Nanobody variants against a Methanobrevibacter PIN domain protein

The starting design is a nanobody (VHH) that sets all three CDR loops against a mostly helical patch of its target, a PIN domain protein from Methanobrevibacter. All structures are predicted, and the changes in binding are computed from them rather than measured.

Target sequence: MMNKIFIDTSFIIPIFKKNDKSRLIIEKNKDILFENECYISNGVLNEVITVVMMKTKNIKLTEKAYYFLNDNFNIINEFEIEKYNDRVFTLFKKYNEKNYKASFIDCSSIIIVNNLDLDYVVSLDKFFNKFKEIELLKLE

Starting nanobody: EVQLVESGGGLVQPGRSLTLSCAASGFTVSRYENGWYRQAPGKQRELVAAIMDVLIRYADSVKGRFTISRDNAKNSIYLQMNSLRPEDTALYYCAALQKPHNLDYWGQGTQVTVSS

Predicted starting complex, target first:
Amino acid sequence: MMNKIFIDTSFIIPIFKKNDKSRLIIEKNKDILFENECYISNGVLNEVITVVMMKTKNIKLTEKAYYFLNDNFNIINEFEIEKYNDRVFTLFKKYNEKNYKASFIDCSSIIIVNNLDLDYVVSLDKFFNKFKEIELLKLE
Amino acid sequence: EVQLVESGGGLVQPGRSLTLSCAASGFTVSRYENGWYRQAPGKQRELVAAIMDVLIRYADSVKGRFTISRDNAKNSIYLQMNSLRPEDTALYYCAALQKPHNLDYWGQGTQVTVSS
């Protein structure tokens, strides 16, 4: 049975950026993208495209990243979630008051995963380990 | 109309090589997950190799012997099969997967038979 997995920006960027350390982790774990139902938000899409273009200065590579996500991933419209901005900011405020240095997009991902009852988050960012409501998929 | 047409199958001796081709029409092959699957008589269909952009996955039984590739100019997918064994004997299918739309497209298959 396929799981529903939310893919964080940190797992996607290395697919399109030449960084040996991050590429090795992706290569060891790439099968999860073939074996499961993959989900991203519009926020993740925006961040990936922006960062890939910024880091590579390569529009053709950026175009590949766009179609990779747009055509092979389920793209969630997070703005359909009731009171989405308020819920995300409330979480953002809570964690940054505790000096977790949470990004807005990380908090967005948590709200989305909980609202849609997705099974796992896939991320290279250990920040997601701090959330009991979220199950971070163990990477090899 | 989406069409996938496999070719290149045949009868070969163990240890030999064979190249399968899959001509795709009605979609741009490089934008989707594509794969080769096989089914031997009396067995379930199994994944052989899949490609999604730069990501490639192989079944353990074919790693190091088979290579999946794409030629975007010809809108085609290939399977290079080296060091063939009798257990590779199967009907080989090309597939294109549109997972967000829950659509799977399959070719009719091409037979590969490996025997003395």

Numbering is sequential along each chain, with no antibody scheme. In CDR1, R31 lies against target Y67 and forms a salt bridge with target D71. In CDR2, M52 and L55 cover target F34 and F68, D53 meets target F16 and F68, and R57 pairs with target D31 and E35. In CDR3, K99 hydrogen-bonds to the backbone of target F34, and P100 rests on target N72 and F73. Each variant is compared with its parent, the best design so far.

1. Problem: How do E33T in CDR1 and R57K in CDR2 fare together? Solution: The variant ranks better and becomes the parent. T33 stays against target F34 and hydrogen-bonds to target N72, where glutamate had a backbone hydrogen bond. K57 keeps the salt bridge to target E35 and still touches target D31, though without a salt bridge. Neither substitution can be credited alone.

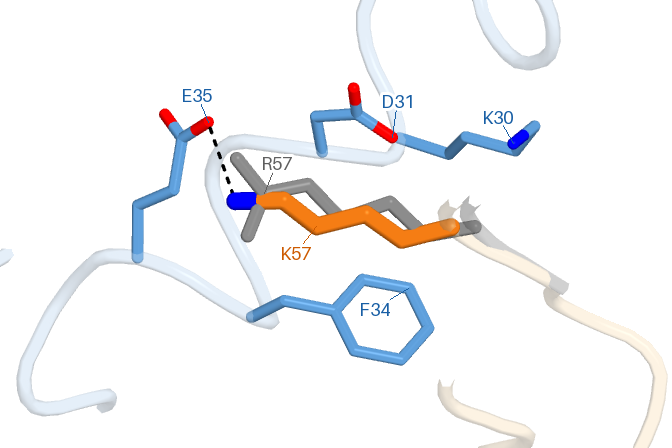
R57K near target K30, D31, F34 and E35, with the old side chain gray, the new one orange and target residues blue. Only one of the repeated predictions is pictured each time, with dashes for its possible hydrogen bonds; the text goes by what most predictions agree on, which may be fewer bonds.

2. Problem: What follows from A50T and V54T in CDR2? Solution: The pair is predicted to be neutral, so the parent stays. T50 touches target F34 as alanine does. V54 only grazes target I15 and K64, and the similarly shaped threonine grazes just I15, suggesting little is at stake there.

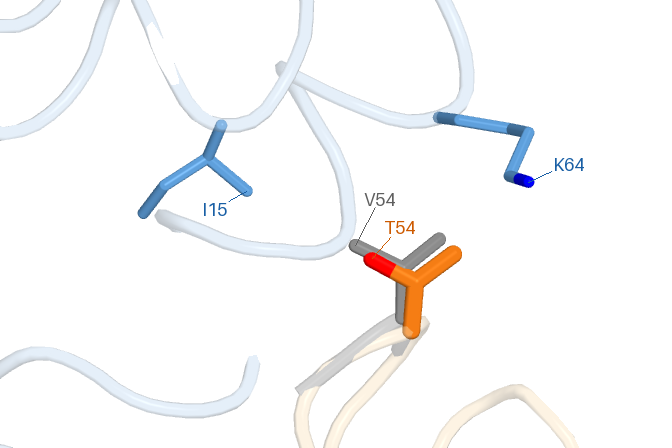
V54T beside target I15 and K64.

3. Problem: Where do D53E and I56L in CDR2 rank? Solution: They score about level with the parent and are not kept. The longer E53 still meets target F16 and F68, and lies against target K64 without aspartate's salt bridge. Binder position 56 keeps its backbone hydrogen bond to target K30.

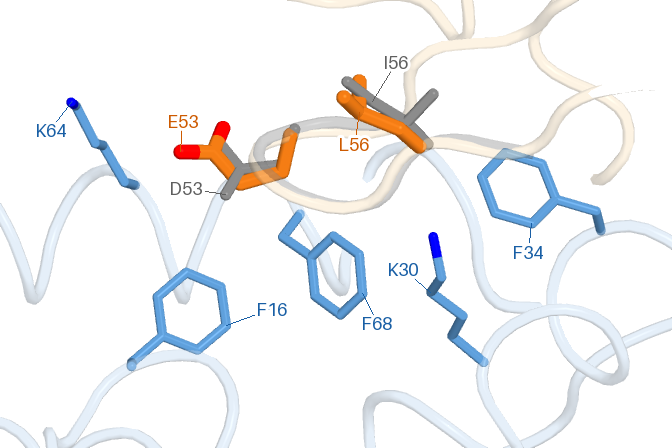
D53E and I56L with target K30, F34, F16, K64 and F68.

4. Problem: What does D53Y do in CDR2? Solution: It is predicted to boost binding and is carried forward. Tyrosine gives up the salt bridge to target K64 but nestles against target I15, F16, K64 and F68. An aromatic ring probably suits this largely nonpolar patch better than either acidic side chain, whose charge is costly to shield from water.

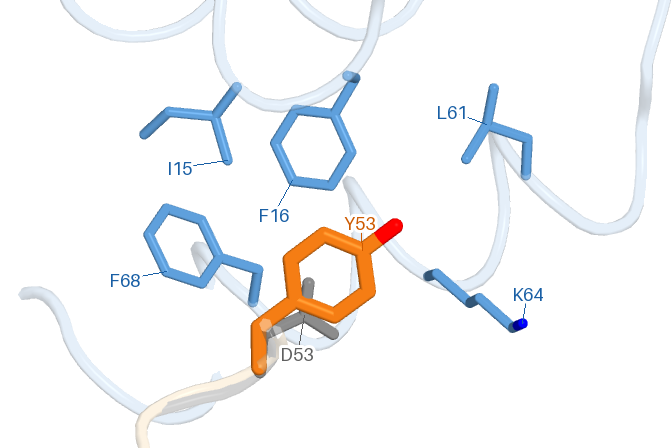
D53Y among target I15, F16, L61, K64 and F68.

5. Problem: How do T33N in CDR1 and K57H in CDR2 compare with the parent? Solution: The variant scores below it and is dropped. N33 only brushes target F34 and N72, losing threonine's hydrogen bond. H57 hydrogen-bonds to target D31 but, being mostly uncharged, forms no salt bridge with target E35. Binder K99 also loses its bond to the target backbone. Any of these losses could contribute.

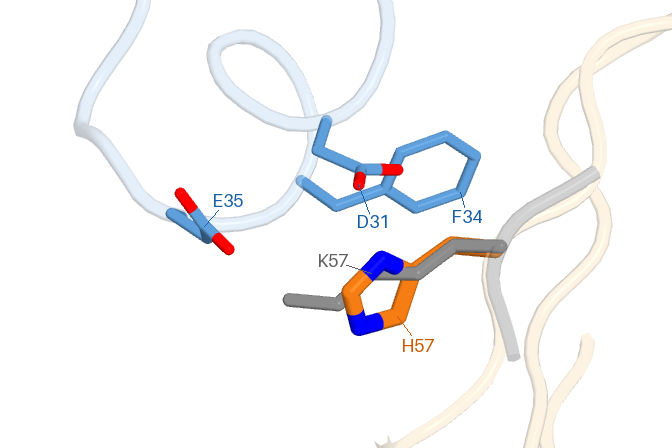
K57H facing target D31, F34 and E35.

6. Problem: What is the effect of I56L alone? Solution: It ranks about the same, and the parent keeps I56. Both residues hold target K30 through a backbone hydrogen bond, which plausibly explains why the isomers are interchangeable. Nearby, binder K57 gains a salt bridge with target D31 and loses some contact with target E35.

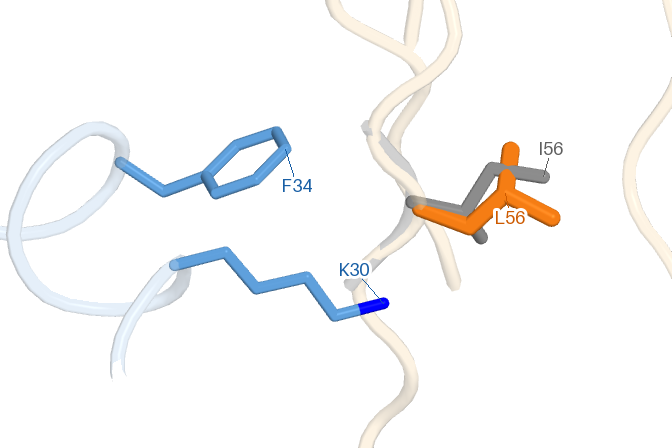
I56L next to target K30 and F34.

7. Problem: How does R31N in CDR1 fare? Solution: The variant is expected to be a weaker binder, so R31 stays. Arginine lies along target Y67 and pairs with target D71, whereas the short, neutral asparagine scarcely reaches D71. Reach and positive charge both seem useful here.

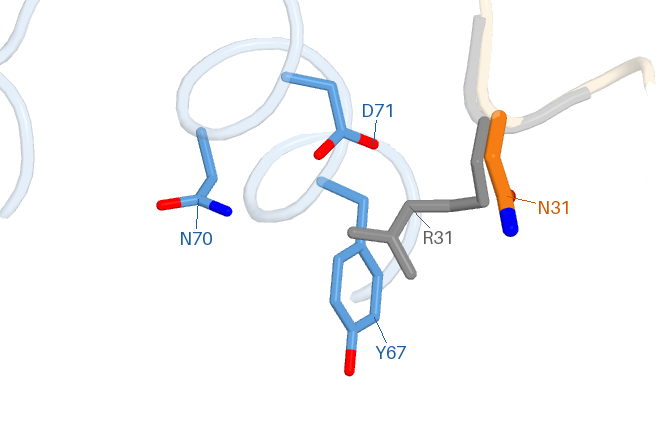
R31N near target Y67, N70 and D71.

8. Problem: What comes of T28A and T33E in CDR1? Solution: Together they are predicted to be beneficial, and both enter the parent. Neither threonine nor alanine at binder position 28 touches the target steadily. The restored E33 keeps contact with target F34 but lacks threonine's hydrogen bond to target N72. These contacts do not explain the gain or assign it to either substitution.

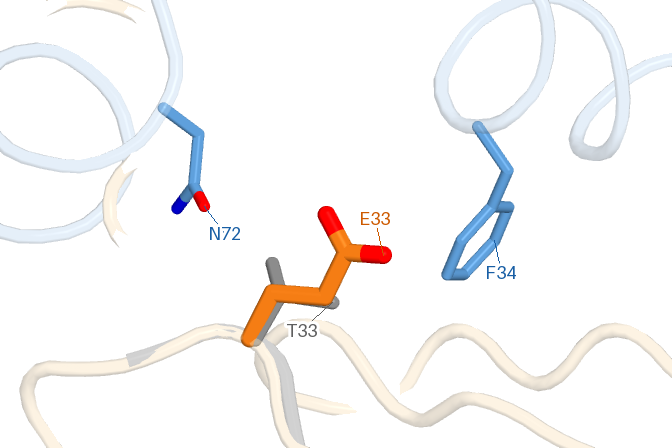
T33E beside target F34 and N72.

9. Problem: Where do L55I in CDR2 and K99R in CDR3 rank? Solution: The pair ranks worse and is set aside. I55 meets the same target residues as leucine, namely I15, K30, F34 and F68, and R99 preserves the hydrogen bond to the backbone of target F34. Side-chain shape may matter, but the contacts reveal no cause.

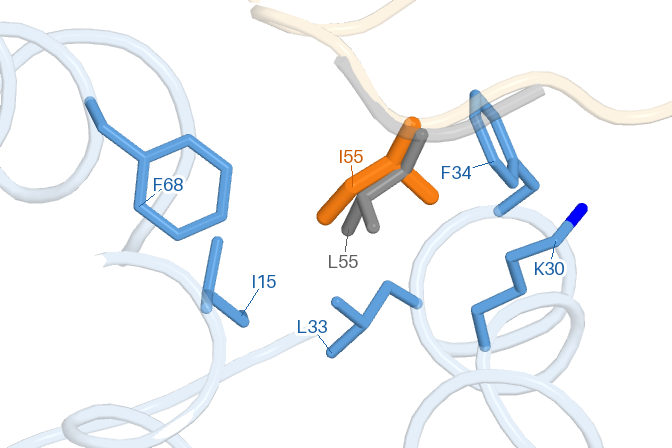
L55I among target I15, K30, L33, F34 and F68.

10. Problem: What do L55V in CDR2 and P100Y in CDR3 do? Solution: The variant scores far below the parent, which stays. V55 retains leucine's partners with a smaller side chain. Y100 leaves target D71, reaches target E37 and hydrogen-bonds to the backbone of target C38. Meanwhile, binder K99 and H101 lose their bonds to the target backbone at F34 and N70. Replacing the rigid proline may unsettle CDR3, and valine may fill its site less well.

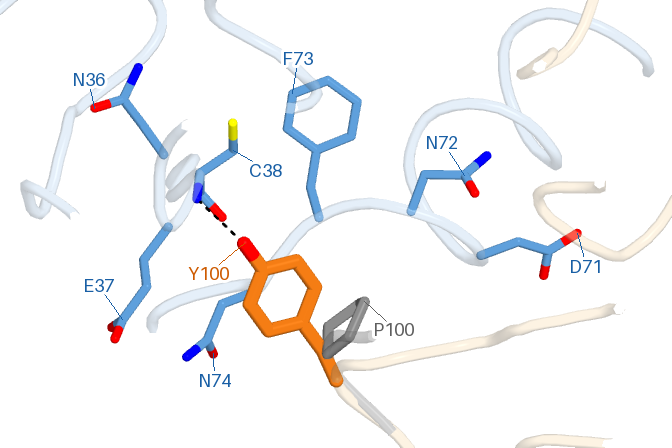
P100Y with target E37, C38, D71, N72, F73 and N74.

11. Problem: How do R31G in CDR1 and A50T in CDR2 fare? Solution: They are predicted to diminish binding greatly and are not kept. Glycine forfeits arginine's contact with target Y67 and its salt bridge to target D71, offering only a backbone hydrogen bond to target N72. Binder Q98 and H101 also lose contacts, while binder Y32 and E33 gain some. T50 still touches target F34. Variants 2 and 7 point to R31G as the likelier cause, though it is not tested alone.

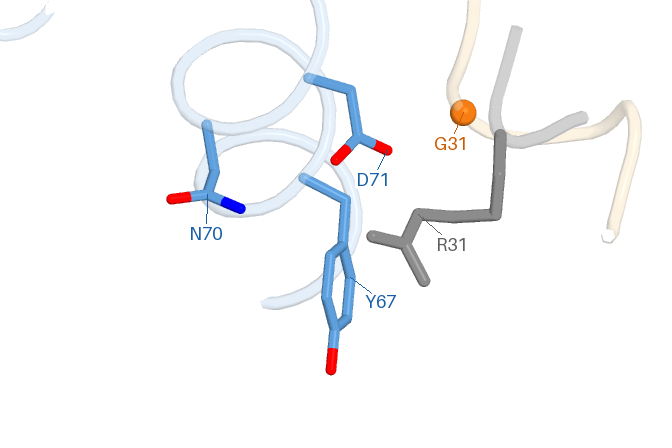
R31G near target Y67, N70 and D71.

12. Problem: What follows when L55F accompanies P100Y? Solution: The combination is predicted to be deleterious, leaving the parent in place. F55 adds target I26 and L33 to leucine's contacts, and Y100 again bonds to the backbone of target C38. However, binder K57 loses close contact with target D31 and E35, and binder K99 loses its hydrogen bond. The drop is smaller than in variant 10, suggesting phenylalanine fits better than valine alongside Y100.

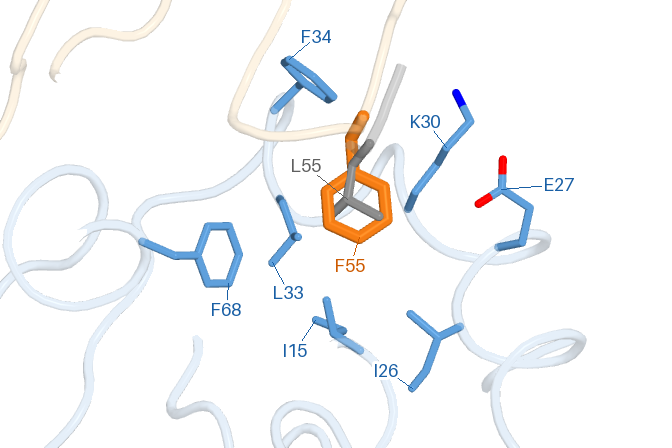
L55F among target I15, I26, K30, L33, F34 and F68.

13. Problem: How do E33Y in CDR1 and M52Y in CDR2 compare with the parent? Solution: This variant ranks far worse and is dropped. Y33 still meets target F34. Y52 keeps methionine's contacts with target L33, F34, F68 and N72 and adds a hydrogen bond to the N72 backbone. Binder R31 and H101 gain hydrogen bonds, but binder R31, L55 and K57 lose close contact with target D71, F68 and E35, respectively. The bulky rings may crowd their neighbors out of position.

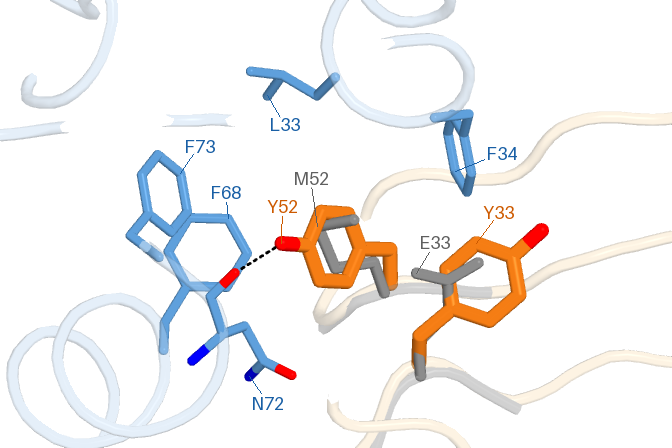
M52Y and E33Y with target L33, F34, F68, N72 and F73.

14. Problem: What is the effect of A50F in CDR2? Solution: It scores below the parent, so A50 remains. Phenylalanine touches target F34 just as alanine does and gains no new partner. Since threonine is tolerated in variant 2, the space may admit only a small side chain.

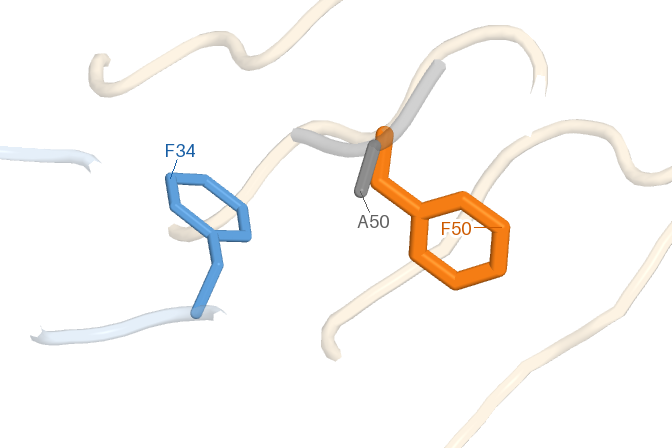
A50F beside target F34.

15. Problem: What does L55D do in CDR2? Solution: The variant is expected to be a much weaker binder and is not kept. Leucine sits among target I15, K30, F34 and F68, whereas the aspartate variant cannot be placed reliably on the target, so its contacts are unknown. A short, charged side chain is probably a poor match for this hydrophobic site.

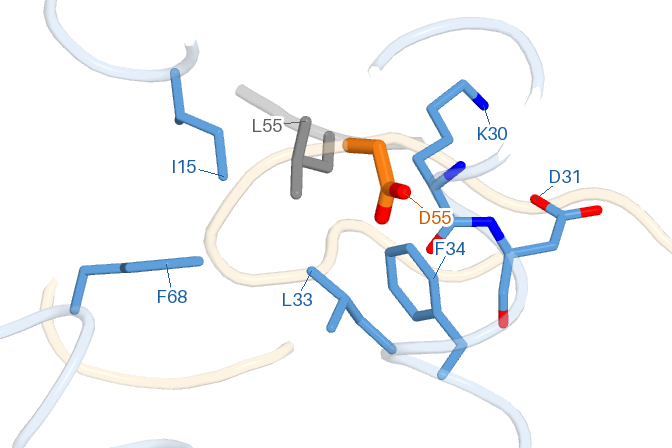
L55D laid onto the parent's pose, with target I15, K30, D31, L33, F34 and F68.

16. Problem: How does Q98Y in CDR3 fare? Solution: It is predicted to be strongly deleterious, and Q98 stays. Both side chains touch target D71, but with tyrosine, binder P100 loses target N74 and binder H101 loses its bond to the backbone of target N70. The ring may displace CDR3 at a cost that new contacts from binder R31, Y32 and E33 do not repay.

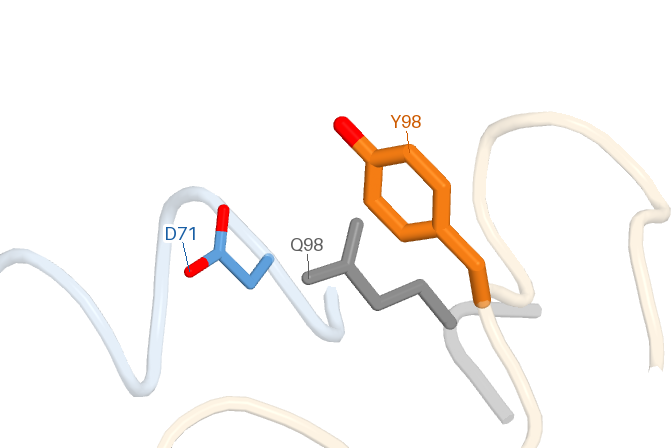
Q98Y next to target D71.

The best design overall is variant 8, which carries T28A, D53Y and R57K relative to the start, with position 33 back at glutamate. It ranks far better than the starting design, and its interface is predicted with confidence.

Final nanobody: EVQLVESGGGLVQPGRSLTLSCAASGFAVSRYENGWYRQAPGKQRELVAAIMYVLIKYADSVKGRFTISRDNAKNSIYLQMNSLRPEDTALYYCAALQKPHNLDYWGQGTQVTVSS

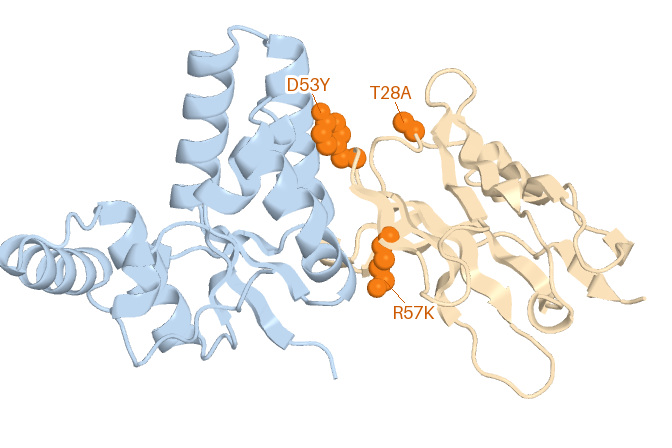
The final complex, with the target pale blue, the binder pale orange and side chains that differ from the start as orange spheres.

Against this target, the predictions favor nonpolar cover for target I15, F16, F34 and F68, supplied by an aromatic Y53, leucine at 55, a flexible M52 and a small residue at 50. Around that patch they favor long, positive side chains, with binder R31 reaching target D71 and binder K57 reaching target E35. In CDR3 they favor keeping Q98 and P100, along with the hydrogen bonds from K99 and H101 to the target backbone. Binder positions 54 and 56 appear tolerant of similarly sized residues. The changes to avoid are a negative charge at 55, a short side chain at 31, and an aromatic ring at 50 or 98. Tyrosines at 33, 52 and 100, and other hydrophobic residues at 55, also look unfavorable, though that evidence comes only from paired substitutions.